# Tuning a nanobody against a NUDIX hydrolase

The starting design is a nanobody (VHH) whose three CDR loops sit on a patch of strands and neighbouring loops of its target, a NUDIX hydrolase superfamily protein from Bacillota. All structures and binding effects here are predicted by computation, and none is measured in a lab.

Target sequence: MIEIIKNKNNLSELEINNIVTRVKALIINSNNQILLGHSYCEYQFPGGHVENNEEFADALKRELKEETGLTYNVDNITPFVLLKRYYKEYPTKNENTKIIIYYYIIKSDEIPNLSNTNLTDEEKDGNFKLRYVPLDIVEDVLKENIESCGDAQGIAEEMLEVLKIYFQNV

Starting nanobody: EVQLVESGGGLVQPGRSLTLSCAASGFTISNYYMGWYRQAPGKQRELVAAIIGRGTNYADSVKGRFTISRDNAKNSIYLQMNSLRPEDTALYYCAASEYVTPDFDYWGQGTQVTVSS

Numbering is sequential along each chain and follows no antibody scheme. In CDR1, the backbone of binder S30 hydrogen bonds to target Q33, while binder N31 also bonds to Q33 and rests against target P134. In CDR2, I52 lies on target I111 and Y132. In CDR3, E98 forms a salt bridge with target R131, and Y99 covers target H38, K129 and R131. Binder V100 touches target L114 and Y132 and shares a main-chain hydrogen bond with target L130.

Each variant is made from, and compared with, the best design so far, which I call the baseline.

## CDR1 and CDR2 near target Q33 and I111

The first variant is A to F at position 50, where the binder's alanine only grazes target I111. Predicted affinity is much lower. The variant cannot be placed reliably on the target, so there are no new contacts to read. One possibility is that a phenyl ring does not fit where a methyl group does.

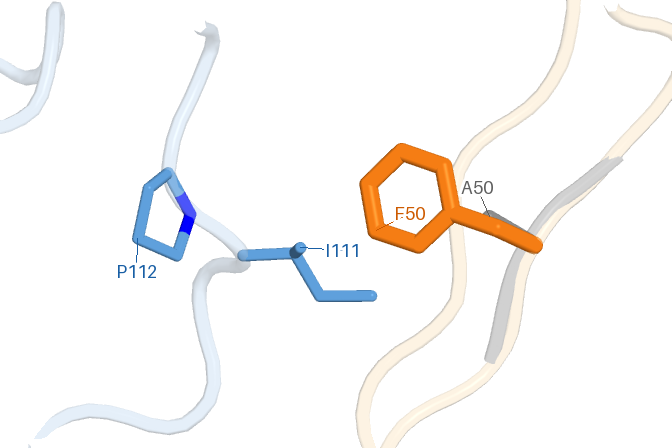
A to F at position 50, laid onto the earlier design's pose, with the old side chain in gray, the new one in orange and target I111 and P112 in blue. The close-ups each come from a single predicted structure, whose polar contacts are dashed; the text follows the consensus of the predictions, so the two can differ.

Next come S to G at position 30 and G to T at position 53. Binder S30 makes its backbone bond to target Q33, and binder G53 lightly brushes target N29, N31 and Q33. The pair is predicted to be strongly deleterious, and again the binding arrangement is uncertain. Adding a glycine may loosen CDR1, and removing one may strain the CDR2 turn, but the effects cannot be separated. The starting design remains the baseline.

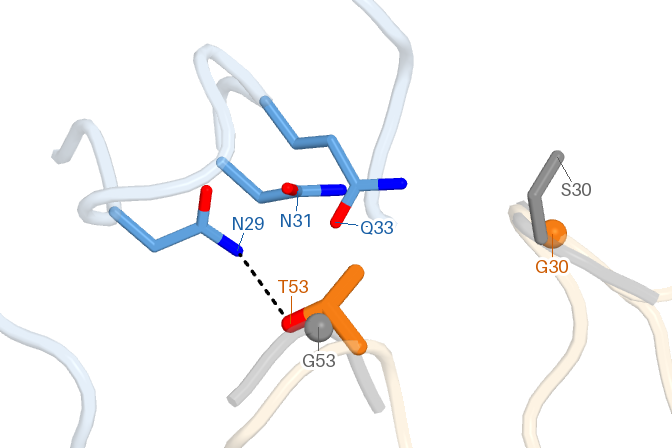
S to G at position 30 and G to T at position 53, with target N29, N31 and Q33.

## CDR3 near target L114 and R131

P to Y at position 102 replaces a proline that makes only marginal contact with target L114. The modelled interface improves. The tyrosine lies against L114 and hydrogen bonds to the backbone of target S115. It probably suits this loop because it reaches further than proline, offering both a ring for the leucine and a polar group for the exposed main chain. Y102 is carried forward.

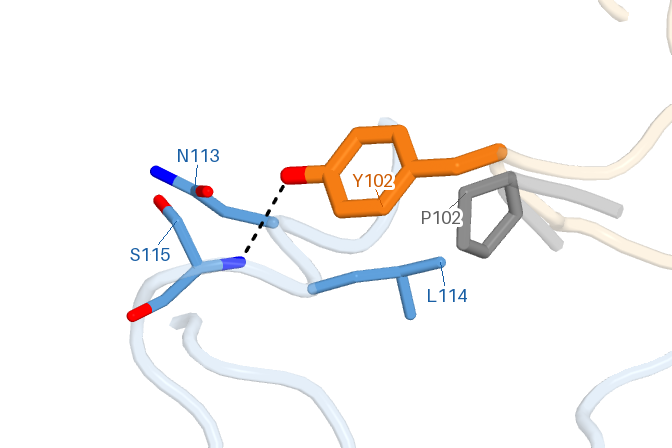
P to Y at position 102, with target N113, L114 and S115.

Now take E to I at position 98. Despite its salt bridge in the starting design, the glutamate hardly reaches target R131 in the current baseline. Predicted affinity is higher, and I98 joins the baseline. The isoleucine settles against R131. Arginine has a hydrocarbon stem as well as a charged tip, and nonpolar contact with it may be worth more than a loose ion pair competing with water.

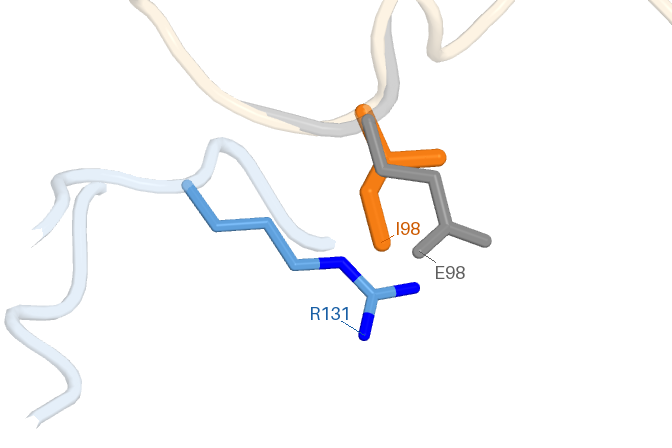
E to I at position 98, with target R131.

## CDR2 and CDR3 around the target's K129 to Y132 strand

With I to E at position 52, the residue being replaced sits on target I111 and Y132. This is a predicted loss, so the isoleucine stays. The glutamate keeps both contacts and hydrogen bonds to target Q33, and binder N57 now meets I111, but binder S30 loses its own bond to Q33. The likely problem is that the variant merely trades one hydrogen bond for another while putting a charge on a largely nonpolar patch.

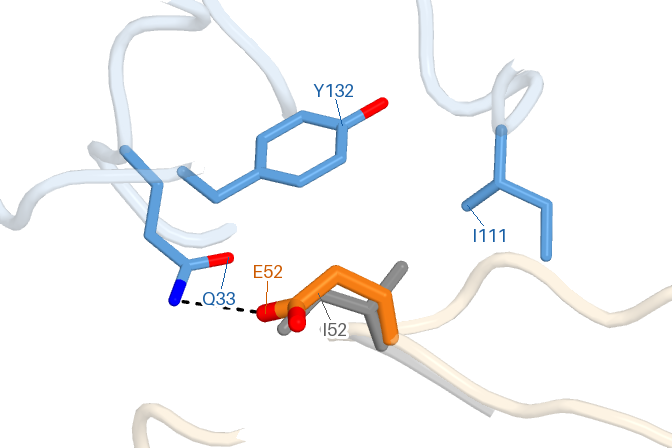
I to E at position 52, with target Q33, I111 and Y132.

Another variant combines I to T at position 98 with Y to N at position 102. The isoleucine leans on target R131, and the tyrosine engages target L114 and the backbone of S115. The combination is predicted to be about neutral, and the baseline is unchanged. Both smaller residues retain only faint contact, T98 with R131 and N102 with L114. The contacts do not explain why this costs so little, which cautions against treating either larger residue as essential.

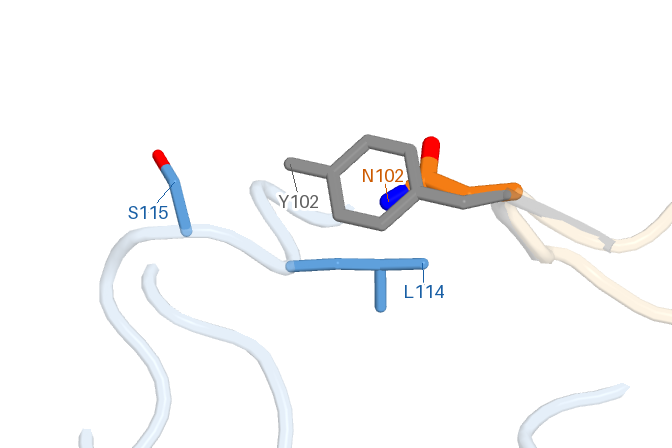
Y to N at position 102, with target L114 and S115.

Y to W at position 99 changes a ring that, in this baseline, rests on target K129 and R131. The result is a predicted gain, and W99 is kept. Tryptophan holds those contacts and extends to target H38 and Y43, while binder V100 gains packing against target L130. The broader indole plausibly spans the gap between the target's two rings and the stems of its basic residues.

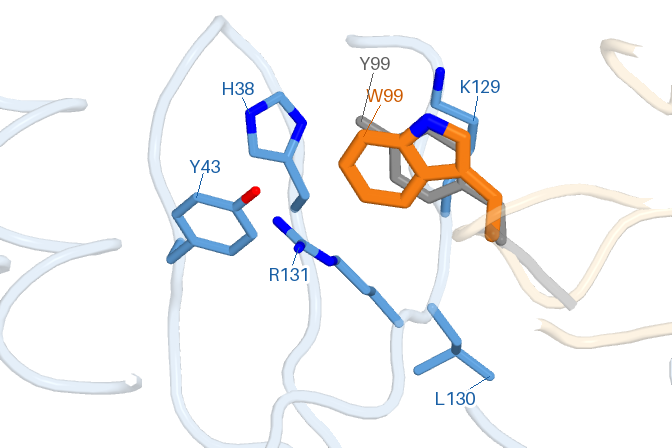
Y to W at position 99, with target H38, Y43, K129, L130 and R131.

The next pair is R to A at position 54 and D to E at position 105. Binder R54 bonds through its backbone to target N31, and binder D105 has no consistent contact with the target. Together they are predicted to be beneficial, and both enter the baseline. A54 keeps the backbone bond and E105 still has no stable partner, so the contacts offer no explanation. Removing a flexible, charged side chain might help, but neither mutation can be credited alone.

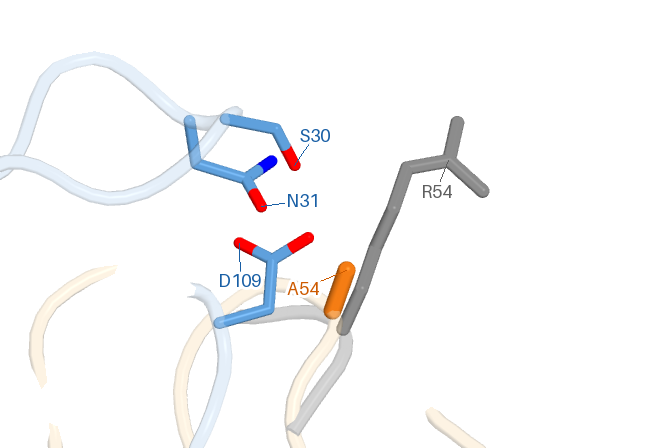
R to A at position 54, with target S30, N31 and D109.

## CDR1 and CDR2 over target I111 and Y132

Here S to G at position 30 is paired with I to F at position 52. In the baseline, the serine's backbone bonds to target Q33 and the isoleucine covers target I111 and Y132. The modelled interface deteriorates sharply, and neither mutation is kept. F52 touches Q33 as well as I111 and Y132, but G30 loses the hydrogen bond. Binder A54 gains contact with target D109 while losing its bond to target N31. A bulky ring could be displacing CDR2, or the glycine could be loosening CDR1. G30 has now featured in two large predicted losses, though never alone.

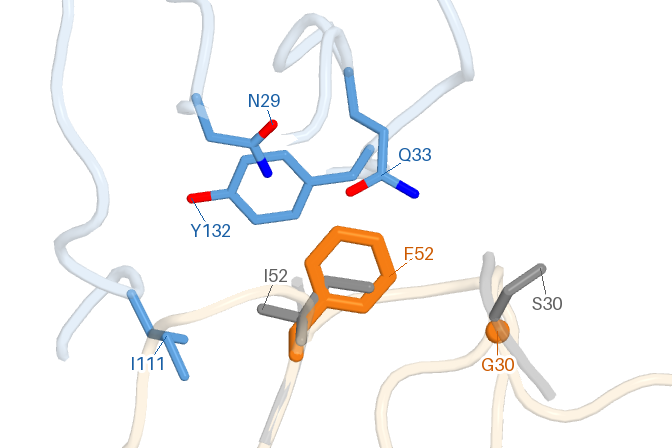
S to G at position 30 and I to F at position 52, with target N29, Q33, I111 and Y132.

Then come Y to L at position 33 and I to M at position 52. The tyrosine skims target I111, and the isoleucine sits on I111 and Y132 as before. Predicted affinity is higher, making this the new baseline. L33 and M52 touch much the same residues as their predecessors, and the differences appear elsewhere. Binder A54 meets target D109, binder N57 meets target I111, and binder T101 takes over from V100 on target L114. This suggests a small reseating of the nanobody, which the flexible methionine, the smaller leucine or both might allow.

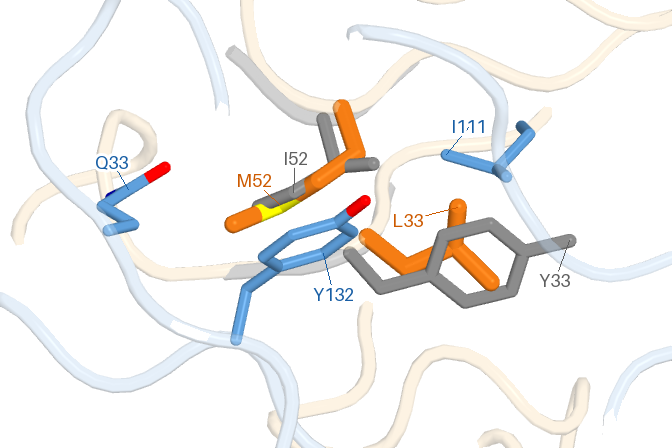
Y to L at position 33 and I to M at position 52, with target Q33, I111 and Y132.

## CDR3 beside target K129 and L130

D to N at position 103 removes the charge from a residue lying against target K129. Predicted affinity is essentially unchanged, and the baseline keeps D103. Asparagine makes the same contact, which suggests that the negative charge contributes little here, even next to a lysine.

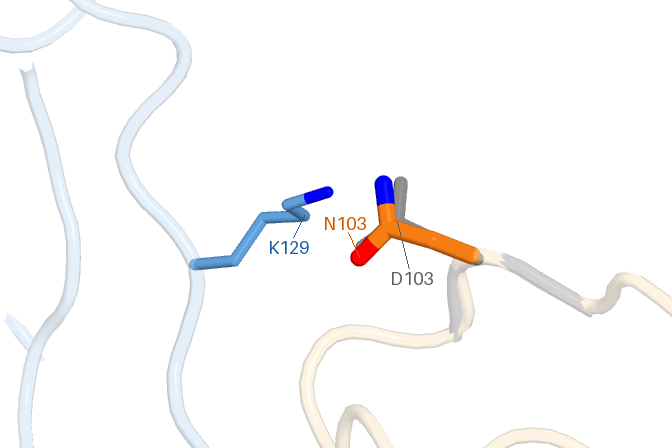
D to N at position 103, with target K129.

T to S at position 101 takes a methyl group from a residue that touches target L114, K129 and L130 and hydrogen bonds to the L130 backbone. The mutation is predicted to be deleterious and is dropped. Serine is left with a glancing contact on L114. Binder Y102 loses both L114 and its backbone partner, which by this stage is target P112, and binder L33 replaces N57 against target I111. Since serine also has a hydroxyl, threonine's methyl probably supplies packing and holds that hydroxyl in position.

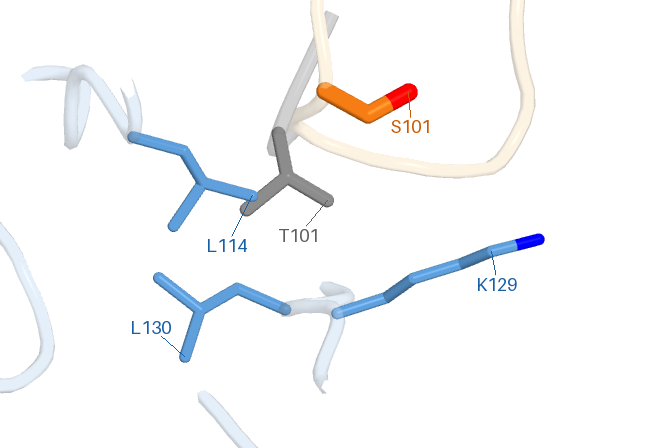
T to S at position 101, with target L114, K129 and L130.

## The target's I111 and P112 loop and nearby strands

N to P at position 57 alters a CDR2 residue resting on target I111. Predicted affinity is lower, so N57 stays. Proline still contacts I111, and binder L33 and Y102 now do too, so the contacts do not account for the loss. Proline's restricted backbone and missing amide hydrogen may suit this stretch poorly.

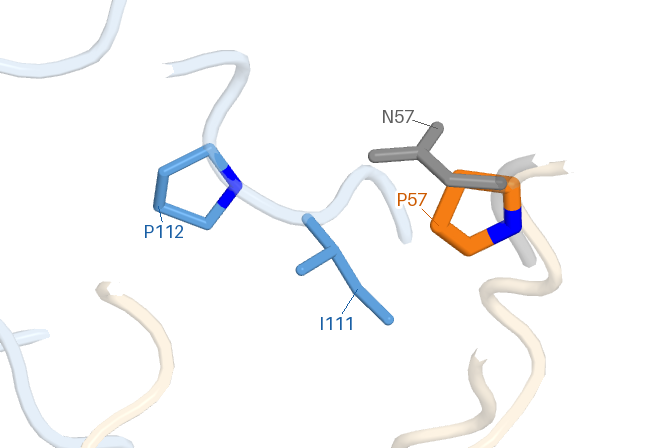
N to P at position 57, with target I111 and P112.

Consider L to G at position 33 together with W to Y at position 99. The leucine just brushes target I111, while the tryptophan spans target H38, Y43, K129 and R131. This gives a large predicted loss, and the baseline stands. G33 has no lasting contact, and Y99 reaches all of tryptophan's partners except Y43. Binder N31 loses its bond to target Q33, M52 leaves target Y132, and N57 leaves target I111. In exchange, the binder's G53 backbone bonds to target N31 and A54 touches target N29. The smaller ring fits the earlier comparison at position 99, but a gap or extra flexibility at position 33 may also contribute.

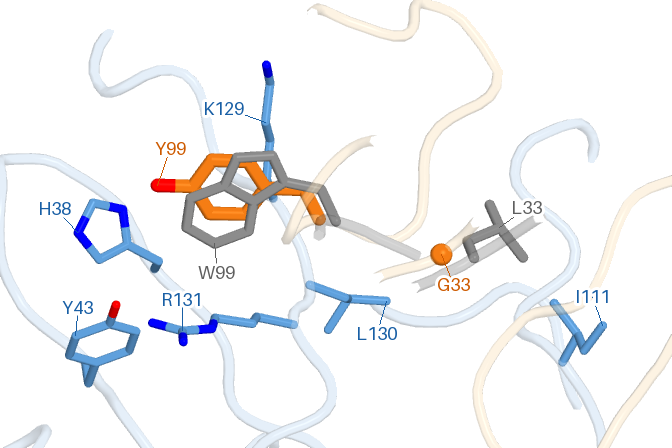
L to G at position 33 and W to Y at position 99, with target H38, Y43, I111, K129, L130 and R131.

V to L at position 100 lengthens a side chain now nestled among target P112, L130 and Y132, on a residue that shares a main-chain bond with L130. The modelled interface deteriorates, and valine is retained. Leucine preserves those interactions and adds target R131. However, binder T101 loses its packing and hydrogen bond with L130, and binder N31 loses its bond to target Q33. The extra bulk seems to fit only by disturbing other contacts.

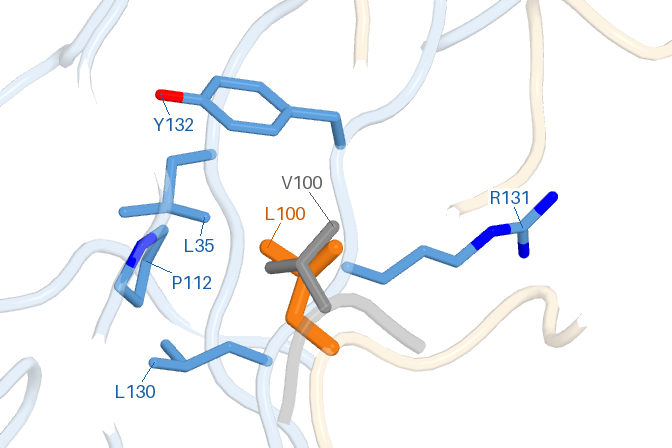
V to L at position 100, with target L35, P112, L130, R131 and Y132.

## The whole interface

The best design overall is the baseline established by Y to L at position 33 and I to M at position 52. It also carries A54, I98, W99, Y102 and E105. Its predicted affinity is much higher than that of the starting design, and its interface is modelled with confidence.

Final nanobody: EVQLVESGGGLVQPGRSLTLSCAASGFTISNYLMGWYRQAPGKQRELVAAIMGAGTNYADSVKGRFTISRDNAKNSIYLQMNSLRPEDTALYYCAASIWVTYDFEYWGQGTQVTVSS

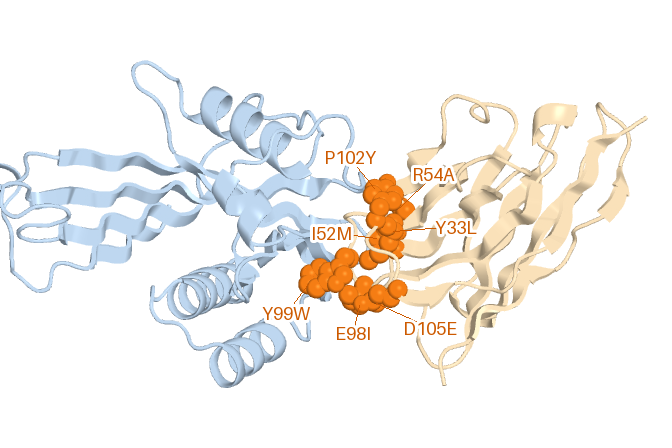
The final complex, with the target in pale blue, the binder in pale orange and the side chains that differ from the start as orange spheres.

The predictions favor a CDR3 that lies closely along the target's K129 to Y132 strand. That means a broad aromatic at binder position 99 reaching target Y43, a compact valine at 100 and a threonine at 101, with the latter two hydrogen bonded to the backbone of target L130. Isoleucine at 98 and tyrosine at 102 each bring a predicted gain, although replacing both with smaller polar residues is about neutral. Charge at 103 appears optional.

In CDR1 and CDR2, the models favor a nonpolar, non-aromatic residue at 52 over target I111 and Y132, with the best result from methionine paired with leucine at 33. Hydrogen bonds flank that patch, from binder S30 and N31 to target Q33, from the A54 backbone to target N31, and between the backbones of binder G55 and target D109.

The predictions argue against phenylalanine at binder position 50, glutamate at 52, proline at 57, leucine at 100 and serine at 101. Glycine at 30 or 33, phenylalanine at 52 and threonine at 53 also look worth avoiding, though that evidence comes only from paired mutations.